# A nanobody against a Yersinia autotransporter

One alanine, in a loop of the target, has five side chains of the starting nanobody gathered around it. With only a methyl group for a side chain, it lets neighbors come close and leaves its backbone within reach. The target is an autotransporter outer membrane beta-barrel domain-containing protein from Yersinia frederiksenii, and the sequence used may be just one domain of it.

Target sequence: TTVNGGTLKAGADNVFSASSDYITQAGGSLDLDGYHQTLQSLNNGGAVNFGGIGGNTLTITGDYTGNNGLLNINSVLEDDGSVTDKLIIAGNTAGNTFVQVNNLGGSGAQTLNGIELITVGGVSEGEFTQQGRIAAGAYDYYLQRGAGSNAANWYLSNAIPTETPEVPGEPSPPRVERPEASGYSANLAAANNLFV

Starting nanobody: QVQLVESGGGLVQAGGSLRLSCAASGYTFSIGMFGWYRQAPGKERELVAGILLDVGITYYADSVKGRFTISRDNAKNTVYLQMNSLKPEDTAVYYCAAIDFGLGGAIYWGQGTQVTVSS

Computed backbone of the complex, before any changes:
């Protein structure tokens, strides 16, 4: 199925075909409209919109390829256990996808391991690039790969990335805060932590 | 919590058959997928076959289509991989995985069972 203009919109859970390959092209979108869907494969060169109130899953039983498409995710941003839309890929990832995350009223909280957004069972060569600022309360969140055995997966985190997991009892990395709460810039805070 | 225990691996001659079993317990999700993955030394893990929990739709990698069959016995909470016409390139550690499609959204892994295909 190819969406090369206009929108293919779900009207219920699992109404898209789990045995079909899907392609979105520029100008086309796949709208999940707050329902869970399962596809066999997806090549995203357009947009994938979760919609709804967060907490919905798009599952790809095979491979996902980003062709510089957009993934619009809704989250209620809190700690690691936040309610969020999720992308699950049983197979491999390739290419690049821009990811926009919309906070649906979450108050923000410290993450530890991060909020798991994207889970990859196979080869995780695909990149998911954060588009825009992701903020809730006093926290800025960053989309990044997990550590160690979770390096295939992608997380939202407000802890500055390190090469090793945080050690209990040591000072935590500085939290990235919204400019309005603590002055400018999640990126500046992350750069300062890596420098100092 | 989620436990996956693989069995049925071993040494087999090329052209032979093996049946892998994965006993699953402790999962609370009703919409998801069981998968069989394999990893040969020095290679990345690859998805070999999958079966959806609810509707039973199956997926196979091209390298195993026509030779491998995934199936599930709901009463025993067991997933099987029937492997026929085995080739030396099928040699790997085979992992059972359970994939939660819901809010718990995660892949749970078994410990693996070795399959060795001699020429």
């Amino acid at each position: 199925t190819t969406v090369n203009g206009g929108t293919l919109k779900a009207g219920a859970d699992n109404v898209f075909s789990a045995s079909s390959d899907y392609i979105t092209q520029a100008g086309g979108s796949l709208d999940l409209d707050g329902y869970h869907q399962t596809l066999q494969s997806l090549n995203n060169g357009g947009a994938v919109n979760f919609g709804g109130i967060g907490g919905n899953t798009l599952t790809i039983t095979g491979d996902y390829t980003g062709n510089n498409g957009l993934l619009n995710i809704n989250s209620v941003l809190e700690d690691d256990g936040s309610v969020t839309d999720k992308l699950i890929i049983a197979g491999n990832t390739a290419g690049n996808t821009f990811v926009q995350v919309n906070n649906l009223g979450g108050s923000g909280a410290q993450t530890l391991n991060g909020i798991e957004l994207i889970t990859v069972g196979g080869v995780s060569e695909g990149e998911f690039t954060q588009q825009g600022r992701i903020a809730a309360g006093a926290y800025d969140y960053y989309l990044q790969r997990g550590a160690g055995s979770n390096a295939a997966n992608w997380y939202l985190s407000n802890a500055i990335p390190t090469e090793t997991p945080e050690v209990p009892g040591e000072p935590s990395p500085p939290r990235v805060e919204r400019p309005e709460a603590s002055g400018y810039s999640a990126n500046l805070a992350a750069a300062n932590n890596l420098f100092v | 919590q989620v436990q996956l225990v693989e069995s049925g691996g071993g040494l087999v001659q090329a052209g032979g058959s093996l049946r892998l079993s994965c006993a699953a317990s402790g999962y609370t999700f009703s919409i998801g997928m069981f998968g069989w993955y394999r990893q040969a030394p020095g290679k990345e893990r690859e998805l070999v076959a999958g079966i959806l929990l609810d509707v039973g739709i199956t997926y196979y990698a091209d390298s195993v289509k026509g030779r491998f069959t995934i199936s599930r016995d709901n009463a025993k909470n067991t997933v099987y991989l029937q492997m026929n016409s085995l080739k030396p390139e099928d040699t790997a550690v085979y992992y059972c995985a359970a994939i939660d499609f819901g809010l718990g959204g995660a892949i749970y892994w078994g410990q693996g069972t070795q399959v060795t295909v001699s020429s």

Every structure here, and every verdict on whether a change helps or harms binding, comes from computation rather than measurement. Residues are numbered sequentially along each chain, not by an antibody scheme.

The alanine is target Ala90, and the binder meets it with Met33 of CDR1, Ile99 of CDR3, and framework residues Tyr37 and Leu47. A fifth side chain nearby, binder Trp109, rests on target Gly121 instead. Further along, CDR3 runs past target Thr38, Thr57, Thr59 and Lys86. Each trial makes substitutions in the incumbent, the best binder so far, and is compared with it.

## The CDR loops on the target surface

Trial 1 combines Gly102→Gln and Ile107→Arg in CDR3. The glycine's backbone hydrogen-bonds to target Thr57, and the isoleucine lies against target Thr119. The pair ranks lower. The binder can no longer be placed reliably, and this trial cannot divide the blame between the substitutions.

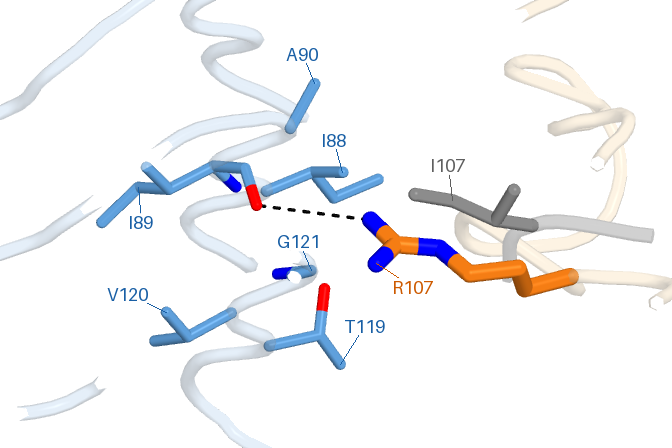
Ile107→Arg near target Ile88 and Thr119, with the old side chain gray, the new one orange and the target's residues blue. Throughout, dashed lines are the polar contacts of just the one model drawn; a bond that most other predictions lack is treated as absent in the text.

Trial 2 makes Ile57→Asn in CDR2, where the isoleucine only grazes target Ala18. The substitution is computed to be unfavorable. The binding arrangement becomes uncertain, which so faint a contact does not explain.

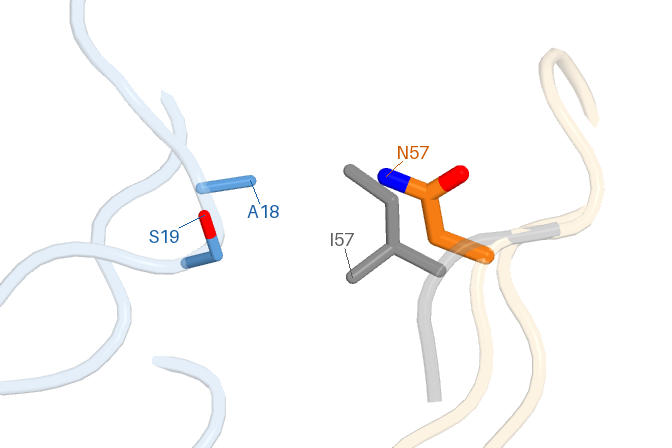
Ile57→Asn beside target Ala18 and Ser19.

In trial 3, Met33→His replaces a CDR1 side chain that rests on target Thr61 and Ala90. The design ranks far lower, and no dependable complex emerges. A rigid, polar ring probably cannot follow the surface as a flexible methionine does.

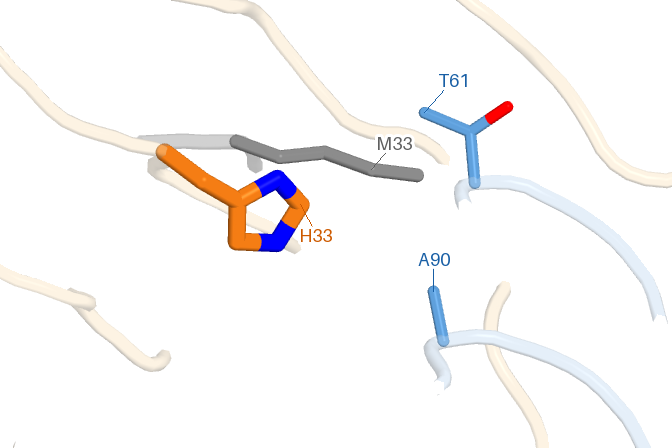
Met33→His beside target Thr61 and Ala90.

Trial 4 tests Leu52→Ser, at a CDR2 position in light contact with target Ala18 and Thr61. It is computed to be strongly unfavorable and leaves the binder's placement unresolved. The leucine may support neighboring binder side chains, since its own contacts seem too slight to explain the loss.

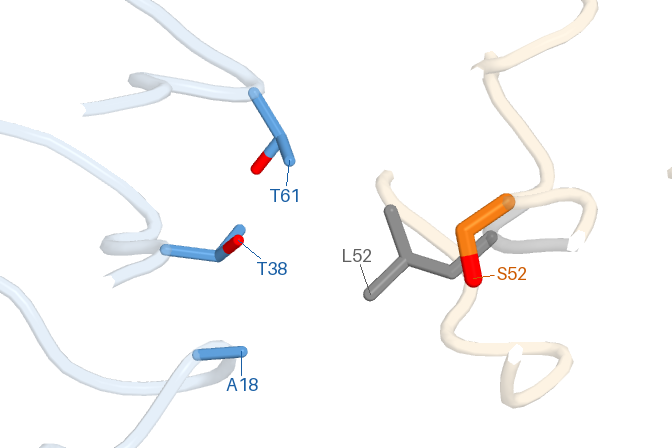
Leu52→Ser with target Ala18, Thr38 and Thr61.

## CDR3 and CDR1

Trial 5 makes Leu103→Arg in CDR3. The leucine lies on target Gly55, and its backbone hydrogen-bonds to target Lys86. This design ranks higher and replaces the starting nanobody as the incumbent. The arginine hydrogen-bonds to the backbone of target Gly55, binder Gly105 takes over the bond to Lys86, and binder Ile107 gains contact with target Ile88. A glycine-rich loop offers mostly exposed backbone, which plausibly suits a long hydrogen-bond donor better than a hydrocarbon.

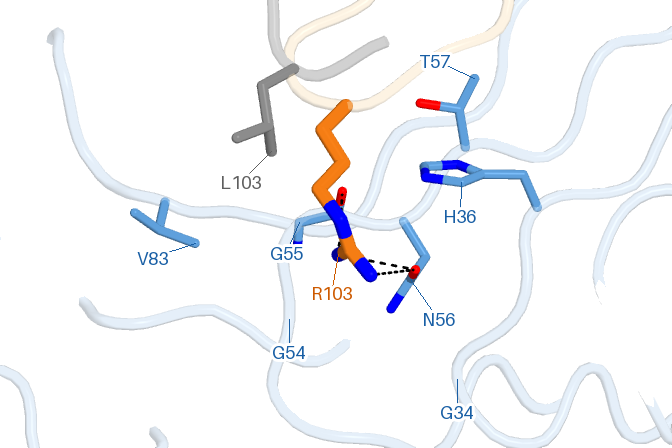
Leu103→Arg by target Gly54, Gly55 and Asn56.

Trial 6, Phe101→Tyr, adds a hydroxyl to the CDR3 ring that covers target Thr38, Thr59 and Thr61. The result ranks far lower, with no trustworthy model of the complex. Although threonines can hydrogen-bond, the ring may sit too snugly to accommodate an extra polar group.

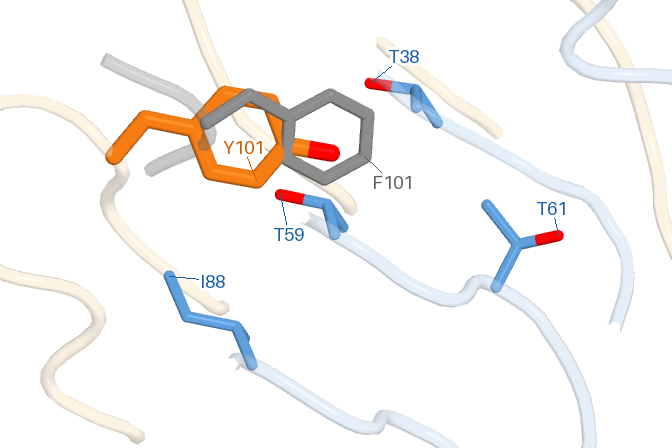
Phe101→Tyr among target Thr38, Thr59 and Thr61.

Trial 7 pairs Ile31→Asn in CDR1 with Ile99→Leu in CDR3. The first isoleucine brushes target Asn14, while the second sits against target Ala90. Together they are computed to be favorable, and both are carried forward. Asn31 lightly touches target Asn14 and His36, Leu99 keeps the Ala90 contact, and binder Met33 loses its own contact with that alanine. A polar residue at the rim or a better-shaped one at the center could be responsible, but neither is tested alone.

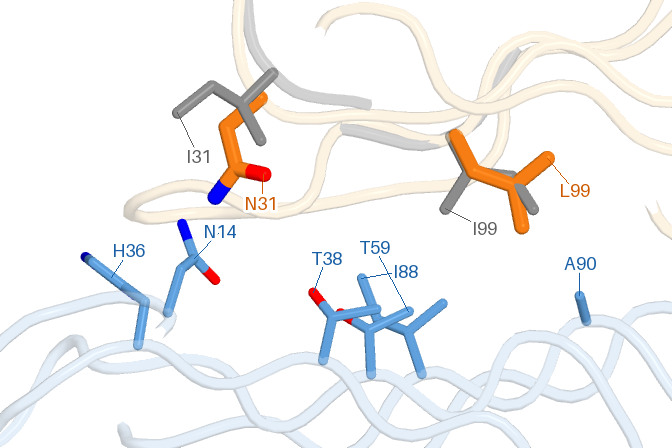
Ile31→Asn and Ile99→Leu with target Asn14, His36, Ile88 and Ala90.

Trial 8 introduces Gly102→Asp where the binder's backbone bonds to target Thr57. It ranks far below the incumbent. The aspartate finds no lasting partner and the hydrogen bond disappears, suggesting that this close approach depends on glycine's small size or flexibility.

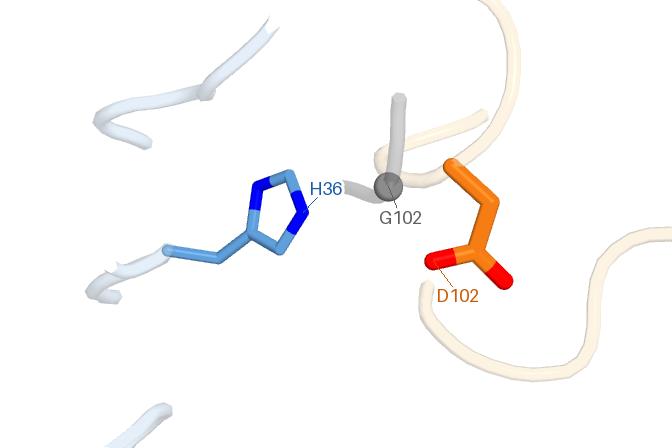
Gly102→Asp near target His36.

Trial 9 makes Phe34→Arg at a CDR1 position with no persistent target contact. The design ranks higher and becomes the incumbent. The arginine has no stable contact either, but binder Met33 regains target Ala90, while binder Phe101 loses target Thr61. An indirect adjustment of CDR1 is possible, though the contacts do not establish the cause.

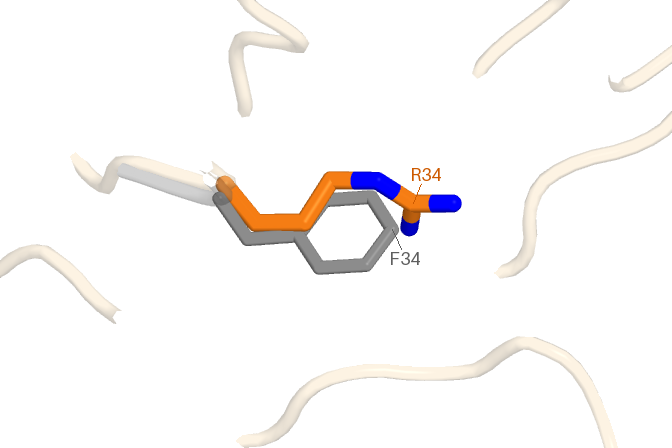
Phe34→Arg, with no target residue close enough to be drawn.

In trial 10, Met33→Ile alters the side chain that again spans target Thr61 and Ala90. The substitution is computed to be strongly unfavorable. Isoleucine keeps only the Thr61 contact, and the binder shifts on the target. Taken with the histidine result, this suggests that the position needs methionine's unbranched reach as well as its nonpolar character.

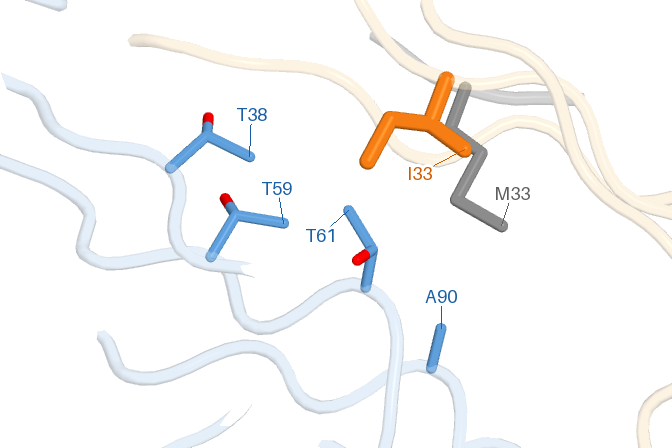
Met33→Ile with target Thr59, Thr61 and Ala90.

## CDR3 along the target's strands and glycine loop

Trial 11 applies Gly102→Asp to the present incumbent, whose glycine still bonds through its backbone to target Thr57. Once more the design ranks far lower. The aspartate merely skims Thr57, the binder moves, and its framework Glu44 ends up near target Glu125. The lost bond is a likely cause, and repulsion between the glutamates may add to it.

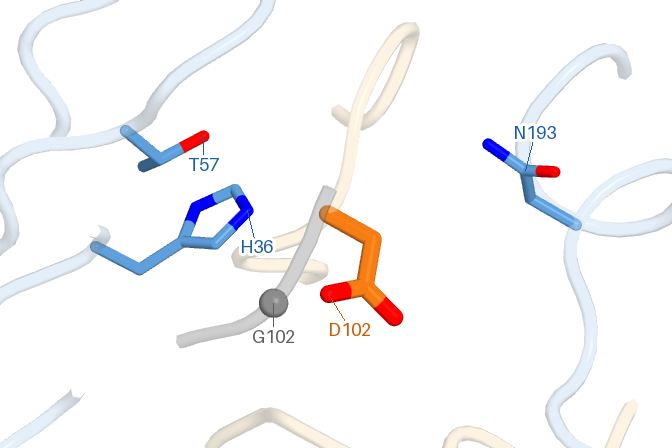
Gly102→Asp with target His36, Thr57 and Asn193.

Trial 12 revisits Phe101→Tyr, with the phenylalanine now resting on target Thr38 and Thr59. It ranks lower, though the drop is smaller than in trial 6. Tyrosine holds Thr59 but loses Thr38, consistent with the hydroxyl pushing the ring out of position.

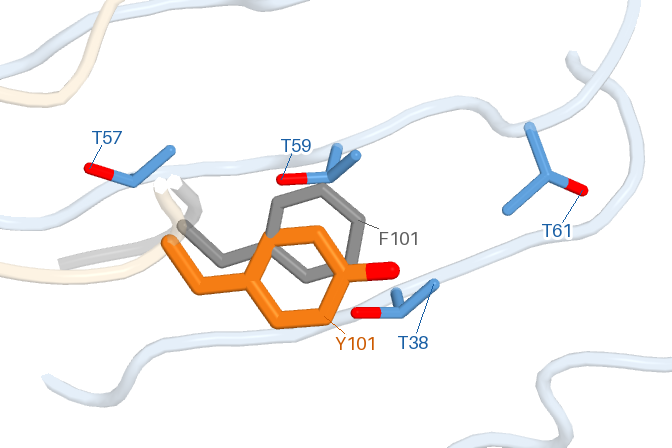
Phe101→Tyr beside target Thr38, Thr57 and Thr59.

Trial 13 tests Arg103→Asn. In the incumbent, the arginine lies along target Gly55 and hydrogen-bonds to the backbone of target Gly54. The change is computed to be highly unfavorable. Asparagine maintains no contact with the target, so although it can donate hydrogen bonds, it is probably too short to deliver them here.

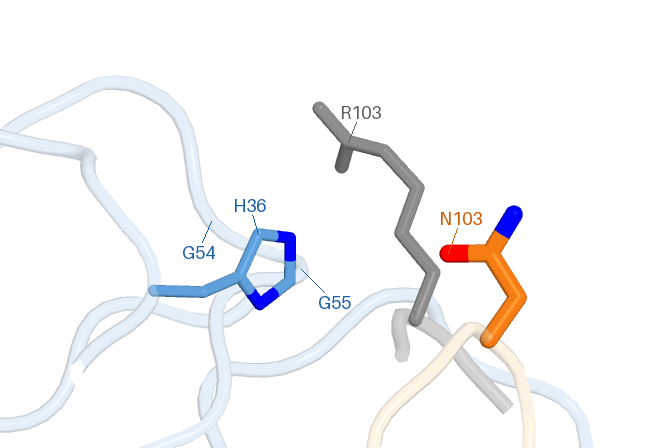
Arg103→Asn near target His36, Gly54 and Gly55.

Trial 14 makes Gly105→Asp, at the residue whose backbone bonds to target Lys86. This variant ranks much lower. The aspartate fails to engage the target and the binder is displaced, losing both the bond from its Gly102 to target Thr57 and the packing of its Arg103 against target Gly55. A charged side chain in place of this glycine seems to disturb the whole stretch of loop.

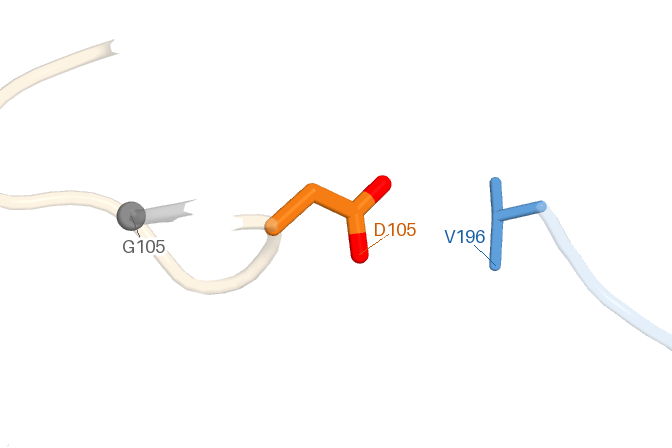
Gly105→Asp near target Val196, with the old binder laid onto the new pose.

Trial 15 makes Ile107→Arg alone, replacing a side chain seated on target Ile88 and Thr119. It is computed to be strongly unfavorable, and the binder has no well-defined placement. A long, charged group probably fits this largely nonpolar patch poorly, which may also have contributed in trial 1.

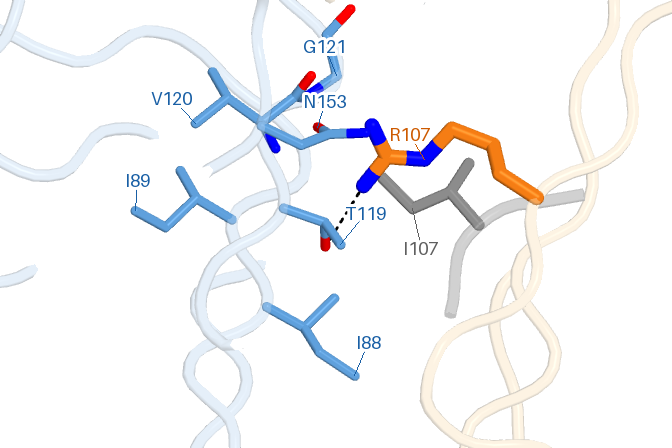
Ile107→Arg with target Ile88, Thr119 and Gly121.

Trial 16 tries Ile107→Thr against the same target pair, Ile88 and Thr119. The design ranks far lower. Threonine touches both only faintly, and a new contact between binder Leu99 and target Ile88 does not compensate. Threonine branches like isoleucine but is smaller and more polar, so both replacements point to a need for well-fitted nonpolar bulk.

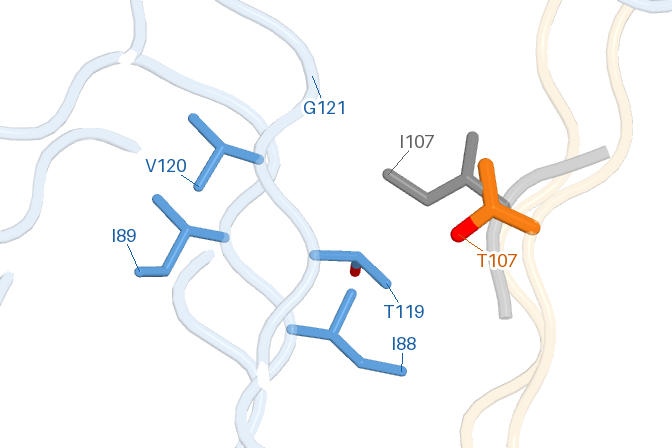
Ile107→Thr beside target Ile88 and Thr119.

## CDR1 and CDR2

Trial 17 repeats Met33→His, now next to binder Arg34, with the methionine lying on target Thr61 and Ala90. The substitution is again computed to be strongly unfavorable. No reliable complex is predicted, so the intervening changes appear not to have made histidine any easier to accommodate.

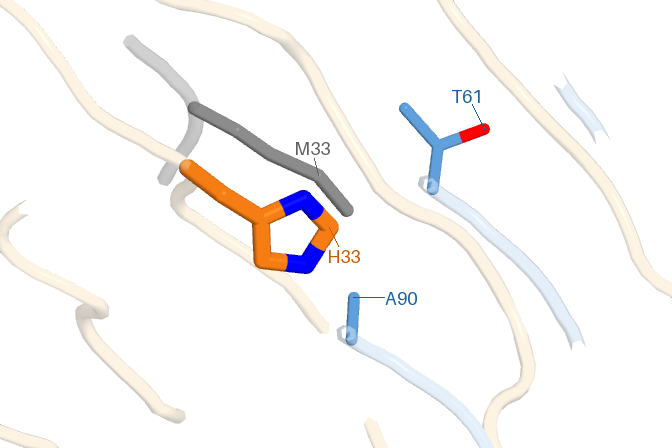
Met33→His with target Thr61 and Ala90.

Trial 18 joins Met33→Ile with Ile57→Asn. The methionine contacts target Thr61 and Ala90, while binder Ile57 now has no consistent partner on the target. The combination ranks far lower, and its binding geometry is uncertain. Each substitution ranks lower alone in an earlier trial, so both may contribute.

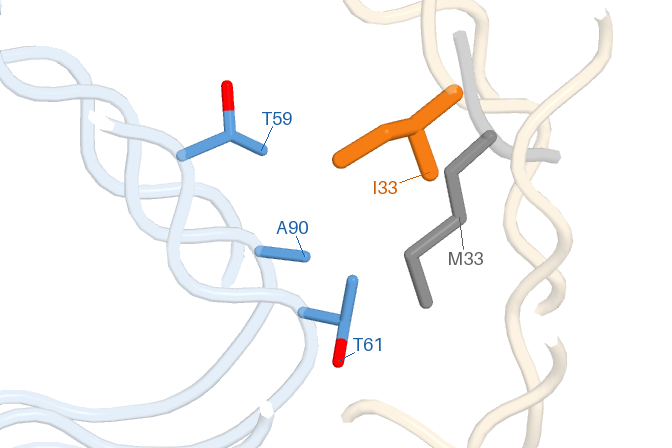
Met33→Ile near target Thr59, Thr61 and Ala90.

## The whole interface

The best design is the incumbent from trial 9, which carries Ile31→Asn, Phe34→Arg, Ile99→Leu and Leu103→Arg. It ranks far higher than the starting nanobody, and its interface is predicted with confidence.

Final nanobody: QVQLVESGGGLVQAGGSLRLSCAASGYTFSNGMRGWYRQAPGKERELVAGILLDVGITYYADSVKGRFTISRDNAKNTVYLQMNSLKPEDTAVYYCAALDFGRGGAIYWGQGTQVTVSS

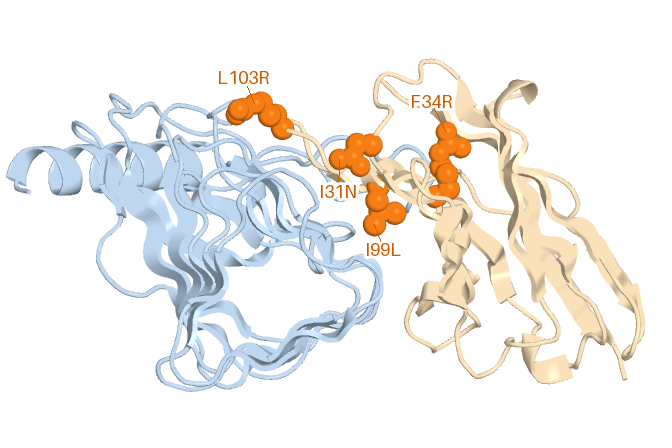
The final complex, with the target pale blue, the binder pale orange and the side chains that differ from the start as orange spheres.

The predictions favor a binder that combines closely fitted nonpolar side chains with hydrogen bonds involving backbone. Around target Ala90, that means methionine at binder position 33 and an aliphatic residue at 99. In the framework, Tyr37 and Arg45 bond to the backbones of target Ala90 and Gly121, with Leu47 and Trp109 packed alongside, although no trial varies them.

In CDR3, the predictions favor phenylalanine at 101 over the target's threonines, isoleucine at 107 over target Ile88 and Thr119, and a long donor, arginine, at 103 to reach the target's glycine loop. Glycines at binder positions 102 and 105 preserve the backbone bonds to target Thr57 and Lys86. Binder Arg34 is favored for unclear reasons, and Asn31 and Leu99 are supported only as a pair.

The changes to avoid, by the same predictions, are aspartate at either of those glycines, a hydroxyl on the ring at 101, a short amide at 103, histidine or isoleucine at 33, and polar or charged residues at 107. Small polar replacements for binder Leu52 and Ile57 are also disfavored, even though these residues hardly reach the target.